Target, the SOS-response transcriptional repressor: MPYLNLKGEMAKRNVHIEDISKLLDLHRNSVANKINGKSSFSISEAFKIRNAFFAGEDIEYLFKKE

Starting antibody Fv, with heavy chain (HC) and light chain (LC) each numbered sequentially: VH: EVQLVESGGGLVQPGGSLRLSCAASGFTSKLTQDHWVRQAPGKGLEWVASISPFFDEISYADSVKGRFTISADTSKNTAYLQMNSLRAEDTAVYYCARAIIYSEYGLAMDYWGQGTLVTVSS VL: DIQMTQSPSSLSASVGDRVTITCRASQSISSYLAWYQQKPGKAPKLLIYSASSLQSGVPSRFSGSRSGTDFTLTISSLQPEDFATYYCQQSYSDVWTFGQGTKVEIK

Predicted structure:
């Protein structure tokens, strides 16, 4: 249940967990758990991430689990 | 033709329960978030709860946490609000709304039902 | 919770007037702000999303703007059908909140 498309786009654009941690004001462990599917991003977090680092990408694509 | 239809409102005694339904039809988008918004007589709008099946996300206003439960049956395109331990201050018109606008800055509730009245009175 | 404070609570204006309604967020919400119109006995109707984007079918006399945490809804030339209560609403957090509303009365 990880966010595989998100992880791939992070790698392509050199976006790190720390960048998302700063953006969302969350501890990096919390962000790592979300990215790896141990917990979920909220829809508001998803829009913030897309707008900050992945402009032009579709939310459904980025945050699809599977 | 896009439509949201609420049902299940009525008169109930304090401490009682009601289940509201919001049946959606005519929608083609799969990325949706269903909301309940209420309005007490002569008062403003109060957001109550939301569910987004895509994100496995449920959120509640503090005023209803522990008493209300939102759920969805995506196969029926229907959202529900189970209201328990009802109080006089829960008296309101309950609107369902669907956020579908997929804009750069989040969702907005662009589709609304016409509301169902819940009256909590002895 | 993010508080949304609307000003004024009510106003009276004449047909043709420019009307301005202000909404202030208690913290930064970027442009995650919508404006709704509600007429008596009716469901709310979306006017503006993303702070300044006009919803389809809404007359161009409505516009929205943002300056920091201050958001403005403007009606450039008030029409009789604009008698209503207006609400701002933030979608920045997981818990959505409305402003308390601004009632516009036409005289």
């Amino acid at each position: 249940m990880p966010y595989l498309n998100l992880k791939g786009e992070m790698a392509k654009r050199n976006v790190h967990i720390e960048d998302i941690s700063k953006l969302l004001d969350l501890h990096r462990n919390s962000v790592a758990n979300k990215i790896n599917g141990k917990s979920s991003f909220s829809i508001s977090e998803a829009f913030k991430i897309r707008n900050a680092f992945f402009a032009g990408e579709d939310i459904e694509y980025l945050f699809k689990k599977e | 033709e896009v439509q949201l239809v609420e049902s299940g409102g009525g008169l109930v005694q304090p401490g009682g329960s009601l289940r509201l339904s919001c049946a959606a039809s005519g929608f083609t988008s799969k990325l949706t978030q269903d909301h309940w918004v209420r309005q007490a007589p002569g008062k403003g709008l109060e957001w109550v709860a939301s569910i987004s099946p895509f994100f496995d996300e449920i959120s509640y206003a503090d005023s209803v946490k522990g008493r209300f439960t939102i759920s969805a049956d995506t196969s029926k395109n229907t959202a529900y609000l189970q209201m328990n331990s009802l109080r006089a201050e829960d008296t309101a018109v309950y609107y369902c709304a669907r956020a579908i606008i997929y804009s750069e800055y989040g969702l907005a509730m662009d589709y609304w039902g016409q509301g169902t009245l819940v009256t909590v009175s002895s | 919770d993010i508080q949304m404070t609307q000003s004024p609570s009510s106003l009276s204006a004449s047909v043709g007037d420019r009307v301005t309604i202000t909404c202030r967020a208690s913290q930064s919400i970027s442009s995650y702000l919508a404006w709704y119109q509600q007429k008596p006995g009716k469901a709310p109707k979306l006017l503006i999303y993303s702070a300044s984007s006009l919803q389809s079918g809404v007359p161009s006399r409505f516009s929205g703007s943002r300056s920091g945490t201050d958001f403005t809804l403007t009606i450039s030339s008030l029409q009789p059908e604009d008698f209503a209560t207006y609400y701002c609403q933030q979608s920045y957090s997981d818990v959505w909140t409305f402003g308390q509303g601004t009632k516009v009365e036409i005289k």

All structures and outcomes here come from computational prediction, not measurement.

## LC Tyr92 and Asp94

Where does replacing LC tyrosine 92 to leucine and LC aspartate 94 to glutamate leave predicted binding? Level with the starting sequence, which remains the working design. Tyr92 rests against target Lys48, and Asp94 grazes target Ser42 and Ser44. Neither new residue keeps a steady contact, suggesting that these interactions matter little at this stage.

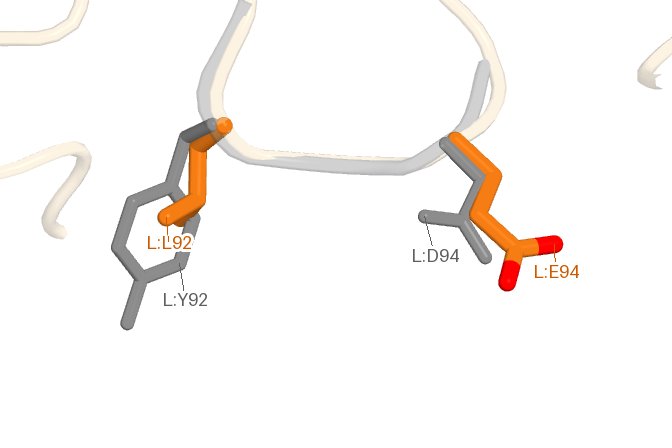
LC Tyr92 to leucine and Asp94 to glutamate, with old side chains gray, new ones orange and no target residue (blue in close-ups) near enough to draw. Throughout, dashed lines are the polar contacts of just the one model drawn; the description keeps to bonds found in a majority of the models.

## HC Phe55

Is HC phenylalanine 55 to leucine an upgrade or a downgrade? Essentially a predicted lateral move, and it is not kept. Phe55 lies against target Ser42, Ile43, Ala46, Ile59 and Phe63. The smaller leucine retains Ile43 and Phe63, while new contacts, including backbone hydrogen bonds from HC Leu55 and Asp56 to target Ser40, may offset the losses.

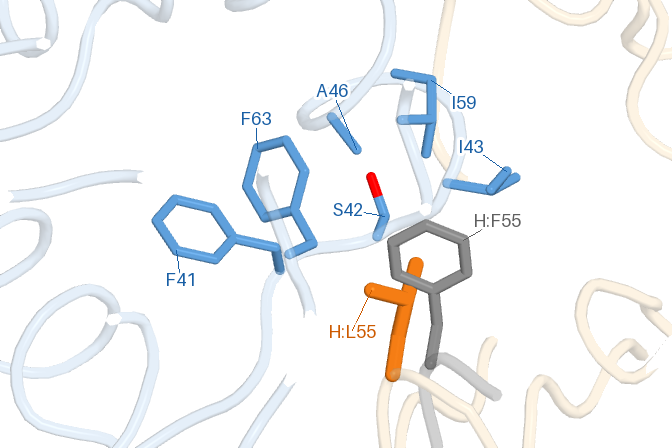
HC Phe55 to leucine, beside target Ile43, Ala46, Ile59 and Phe63.

## HC Phe55 and LC Tyr92

HC phenylalanine 55 to tyrosine with LC tyrosine 92 to serine: good idea or bad? Bad; predicted binding drops, and the mutant has no reliable placement. Tyrosine brings a hydroxyl to a largely hydrophobic patch, while serine removes the ring that meets target Lys48. Either could be responsible.

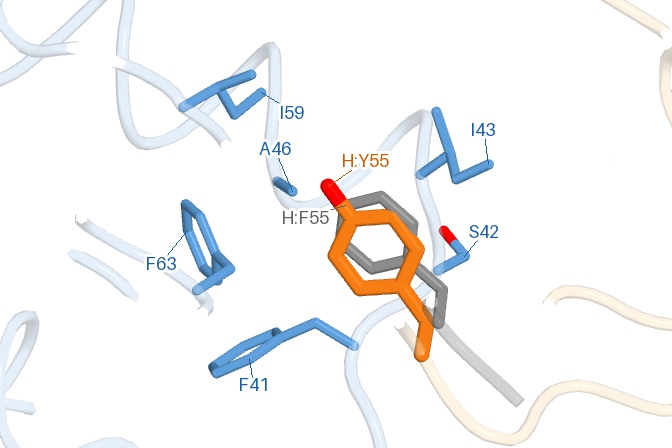
HC Phe55 to tyrosine, beside target Ile43, Ile59 and Phe63.

## HC Ser103

Should HC serine 103 to alanine go into affinity maturation? No; it is predicted to undermine binding, and the complex becomes uncertain. Ser103, in CDR-H3, hydrogen-bonds to target Arg50 through its backbone. Alanine could do the same, so that contact does not explain the decline.

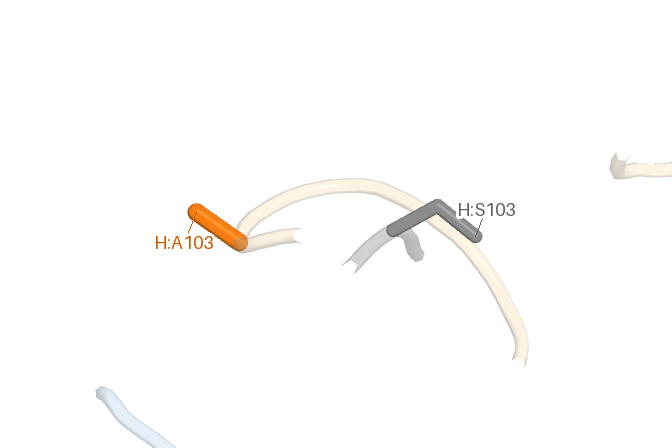
HC Ser103 to alanine, overlaid on the earlier pose, with no target residue in drawing range.

## HC Phe55 and Tyr102

Where does HC phenylalanine 55 to glycine with HC tyrosine 102 to methionine stand? Behind the working design in predicted binding, without a dependable pose. Tyr102 only brushes target Phe47, whereas Phe55 covers a broad patch. Stripping away the Phe55 side chain is the likelier cause, though the pairing leaves this unproven.

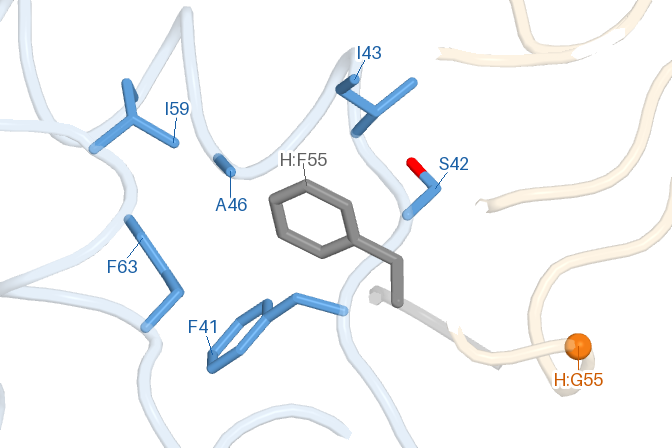
HC Phe55 to glycine, overlaid on the earlier pose near target Ile43, Ile59 and Phe63.

## HC Phe54

Does HC phenylalanine 54 to glutamate count as an upgrade or a downgrade? A predicted downgrade, with no convincing docked arrangement. Phe54 leans on target Glu60 and Phe63. Glutamate gives up the aromatic surface and would put a negative charge near Glu60, both plausibly unfavorable.

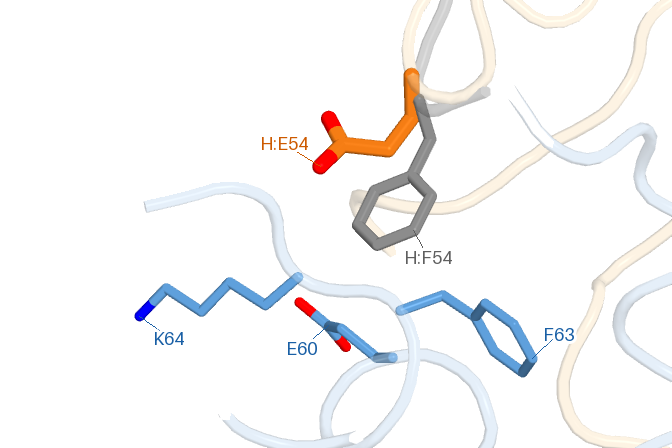
HC Phe54 to glutamate, near target Glu60, Phe63 and Lys64.

## HC Ser103

Is HC serine 103 to glycine a good idea? Yes; predicted affinity rises sharply, and this becomes the working design. The backbone bond to target Arg50 gives way to light contact with Arg50 and Phe47. Elsewhere, HC Gln33 settles against target Ile43, and HC Tyr102 hydrogen-bonds to target Asp58. Since alanine does poorly here, the loop may benefit from glycine's backbone freedom or its lack of a side chain.

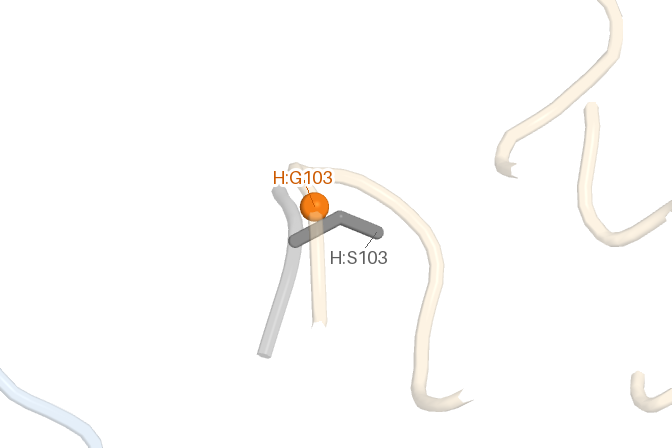
HC Ser103 to glycine, with no target residue near enough to show.

## HC Phe55 and Glu57

Should HC phenylalanine 55 to leucine with HC glutamate 57 to serine go forward? Yes; predicted binding improves, and both join Gly103 in the working design. Leu55 loses target Ala46 but keeps Ser42, Ile43 and Phe63, and its backbone bonds to target Ser40 and Lys65. Ser57 hydrogen-bonds to the backbone of target Phe41, where Glu57 reaches that of Ile43. Leucine alone is neutral in the starting sequence, so the gain could reflect serine, the pairing or the Gly103 background.

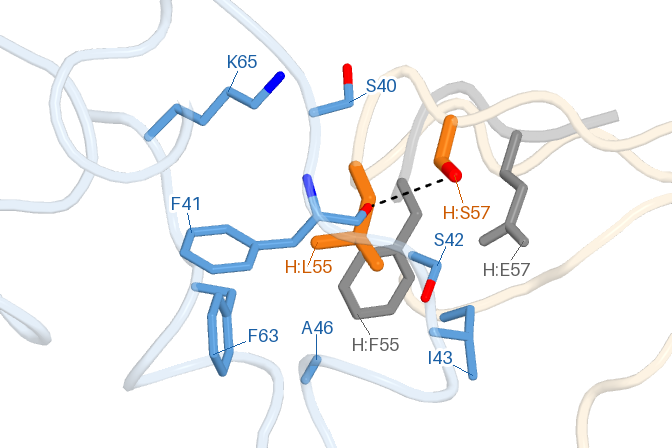
HC Phe55 to leucine and Glu57 to serine, beside target Ser40 through Ile43, Phe63 and Lys65.

## HC Leu55 and LC Ser91

How does HC leucine 55 to arginine with LC serine 91 to asparagine compare with the working design? Far behind in predicted binding, with no trustworthy pose. Arginine would bring charge against the hydrophobic target Ile43 and Phe63, close to positive Lys65. That seems the likelier problem, as Ser91 only skims target Ser44, but neither replacement is tested alone.

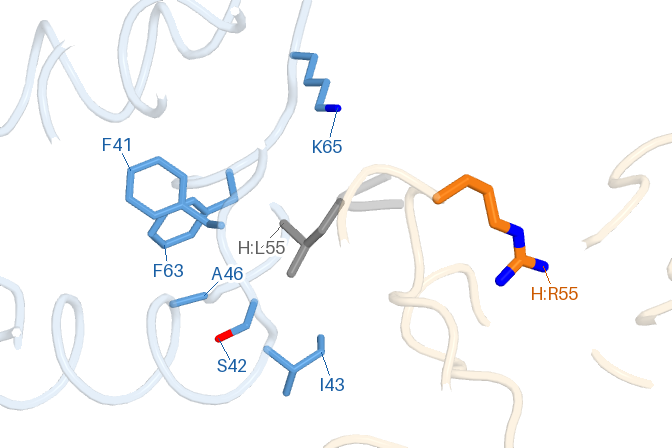
HC Leu55 to arginine, overlaid on the earlier pose near target Ile43, Phe63 and Lys65.

## HC Leu55

Is HC leucine 55 to isoleucine a step up or down? A large predicted step down, leaving the binding mode unresolved. Isoleucine is similarly hydrophobic but branches next to the backbone. That shape may disturb both the fit against target Ile43 and Phe63 and the backbone bonds to target Ser40 and Lys65.

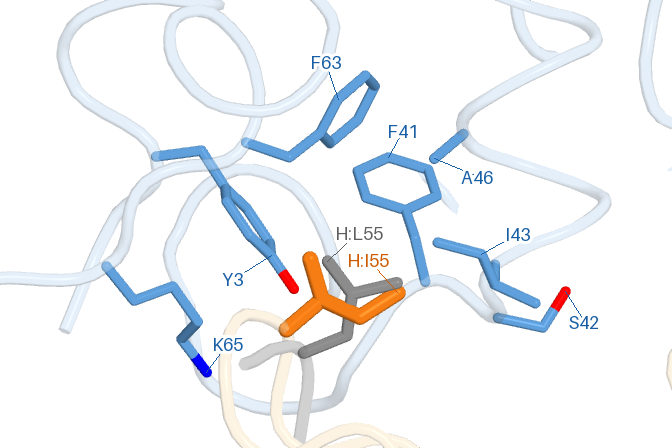
HC Leu55 to isoleucine, near target Ile43, Phe63 and Lys65.

## HC Tyr102 and LC Asp94

HC tyrosine 102 to leucine plus LC aspartate 94 to arginine: good or bad for binding? Bad; predicted binding falls steeply. Arg94 turns a like-charge encounter with target Glu45 into a salt bridge, but approaches positive target Lys34. Leu102 loses the tyrosine's contact with target Phe47, and HC Leu55 and Asp56 lose their bonds to target Ser40. The new salt bridge apparently cannot cover these costs, whichever replacement drives them.

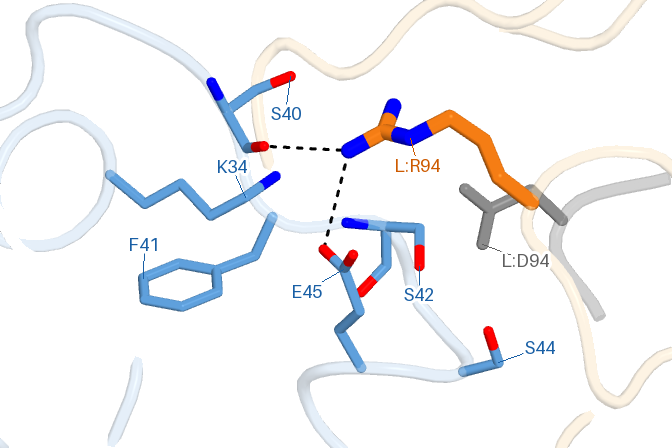
LC Asp94 to arginine, with target Lys34, Ser40, Ser42 and Glu45.

## HC Pro53

Does HC proline 53 to threonine belong in a maturation round? Yes; it boosts predicted binding and enters the working design. Neither residue steadily touches the target, so the effect is probably indirect, perhaps through a less constrained CDR-H2. HC Phe54 gains target Lys64, and HC Ile101 gains target Ile43 and Ile59. In exchange, HC Leu31 loses target Ile59, and HC Leu55 loses target Ser40 and Ser42.

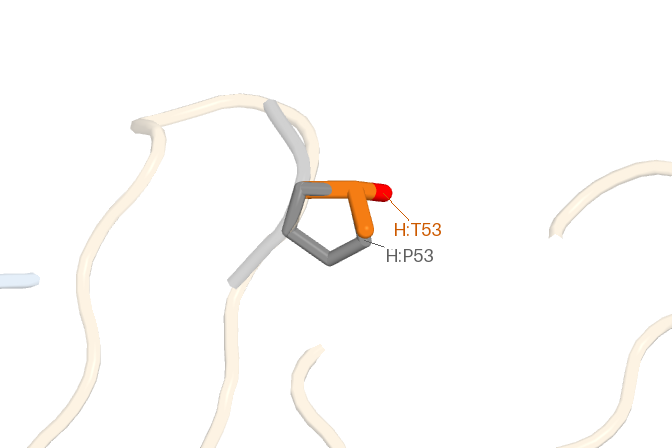
HC Pro53 to threonine, with no target residue close enough to appear.

## HC Leu107 and LC Ser91

Where does HC leucine 107 to arginine with LC serine 91 to threonine land? Far behind the working design in predicted binding, with no settled pose. Leu107 nestles against target Ile43 and Phe47, an oily surface ill suited to a charge. Threonine might also disturb the backbone bond from Ser91 to target Ser44, and the two effects cannot be separated.

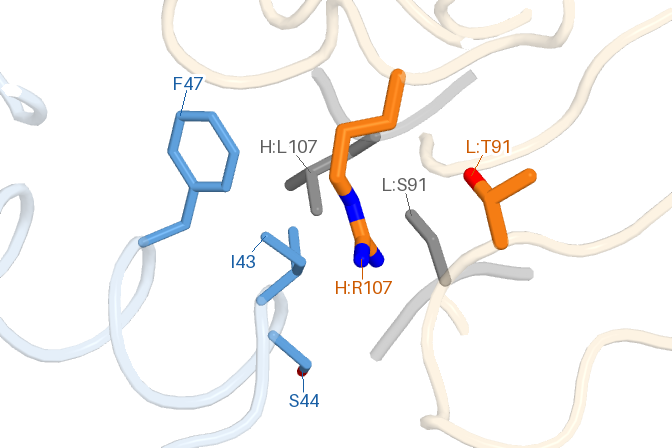
HC Leu107 to arginine and LC Ser91 to threonine, near target Ile43, Ser44 and Phe47.

## LC Tyr92

Would LC tyrosine 92 to glutamine be an upgrade or a downgrade? A large predicted downgrade. Glutamine preserves both the packing and the backbone bond with target Lys48, but LC Tyr32 loses its contact with target Phe47 and its bond to the Lys48 backbone. Tyr92 may help position Tyr32. The earlier neutral mutant containing Leu92 suggests that another hydrophobic residue can serve, or that the background matters.

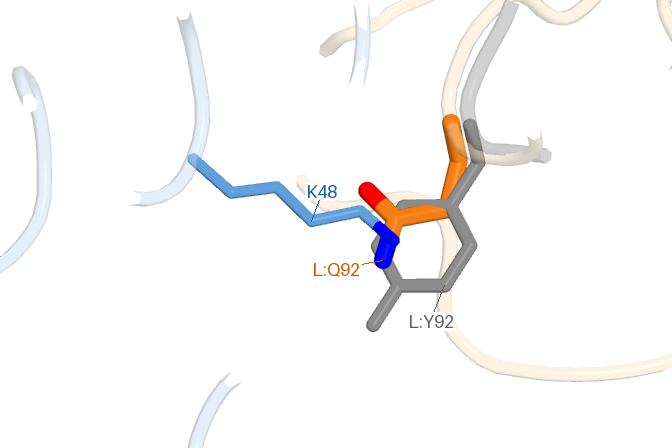
LC Tyr92 to glutamine, beside target Lys48.

## HC Ser57 and Glu104

Are HC serine 57 to threonine and HC glutamate 104 to tryptophan a good idea together? No; predicted binding weakens. Both original residues now touch the target only lightly, whereas Thr57 presses on target Phe41 and Ser42, and Trp104 on target Arg50 and Asn51. The added contact does not explain the decline, and neither replacement can be singled out.

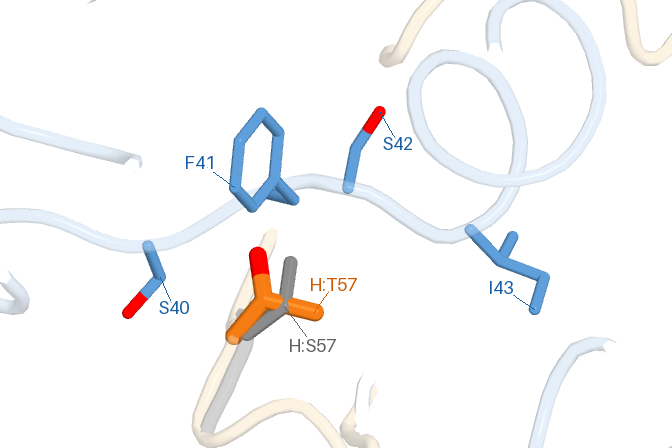
HC Ser57 to threonine, beside target Ser40 through Ile43.

## HC Phe54

Should HC phenylalanine 54 to leucine be taken into maturation? No; predicted binding suffers badly. Phe54 packs against target Glu60, Phe63 and Lys64, while leucine merely grazes that area. HC Ile101 also loses target Ile43 and Ile59, and HC Gly103 loses a backbone bond it has regained with target Arg50. With glutamate also unfavorable, this position seems to need a broad aromatic ring.

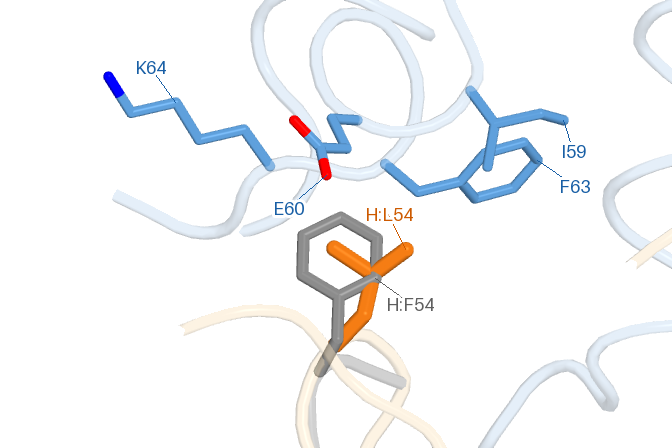
HC Phe54 to leucine, near target Ile59, Glu60, Phe63 and Lys64.

## What the target wants

Which design comes out best? The one carrying HC Thr53, Leu55, Ser57 and Gly103, with a confidently modelled interface and far better predicted binding than the start.

Its sequence: VH: EVQLVESGGGLVQPGGSLRLSCAASGFTSKLTQDHWVRQAPGKGLEWVASISTFLDSISYADSVKGRFTISADTSKNTAYLQMNSLRAEDTAVYYCARAIIYGEYGLAMDYWGQGTLVTVSS VL: DIQMTQSPSSLSASVGDRVTITCRASQSISSYLAWYQQKPGKAPKLLIYSASSLQSGVPSRFSGSRSGTDFTLTISSLQPEDFATYYCQQSYSDVWTFGQGTKVEIK

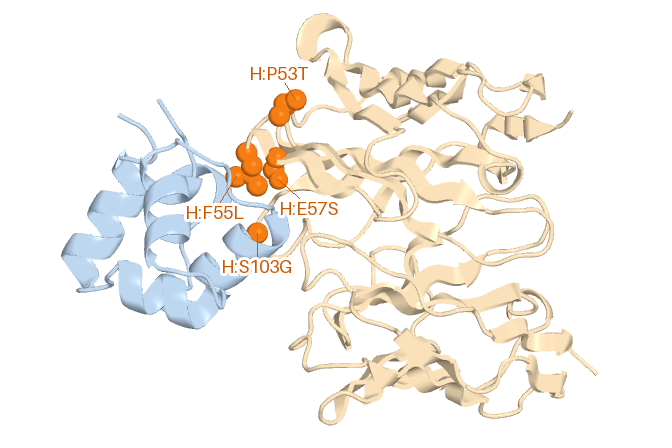
The final complex, with the target pale blue, the binder pale orange and side chains that differ from the start as orange spheres.

The predictions favor hydrophobic cover for target Ile43, Phe47, Ile59 and Phe63, supplied by an aromatic ring at HC 54, leucine or phenylalanine at HC 55, and HC Ile101 and Leu107. LC Tyr32 and Tyr92 hold the region around target Lys48. Polar contacts complete the interface, including the salt bridge from HC Asp56 to target Lys65 and backbone bonds from LC Ser91 and Ser93 to target Ser44. In the loops, the predictions prefer glycine at HC 103, threonine over proline at HC 53, and serine at HC 57 when paired with Leu55.

They disfavor glutamate or leucine at HC 54, isoleucine at HC 55, alanine at HC 103 and glutamine at LC 92. Paired replacements also caution, less firmly, against arginine on the hydrophobic patch and against adding bulk or a salt bridge merely to gain contacts.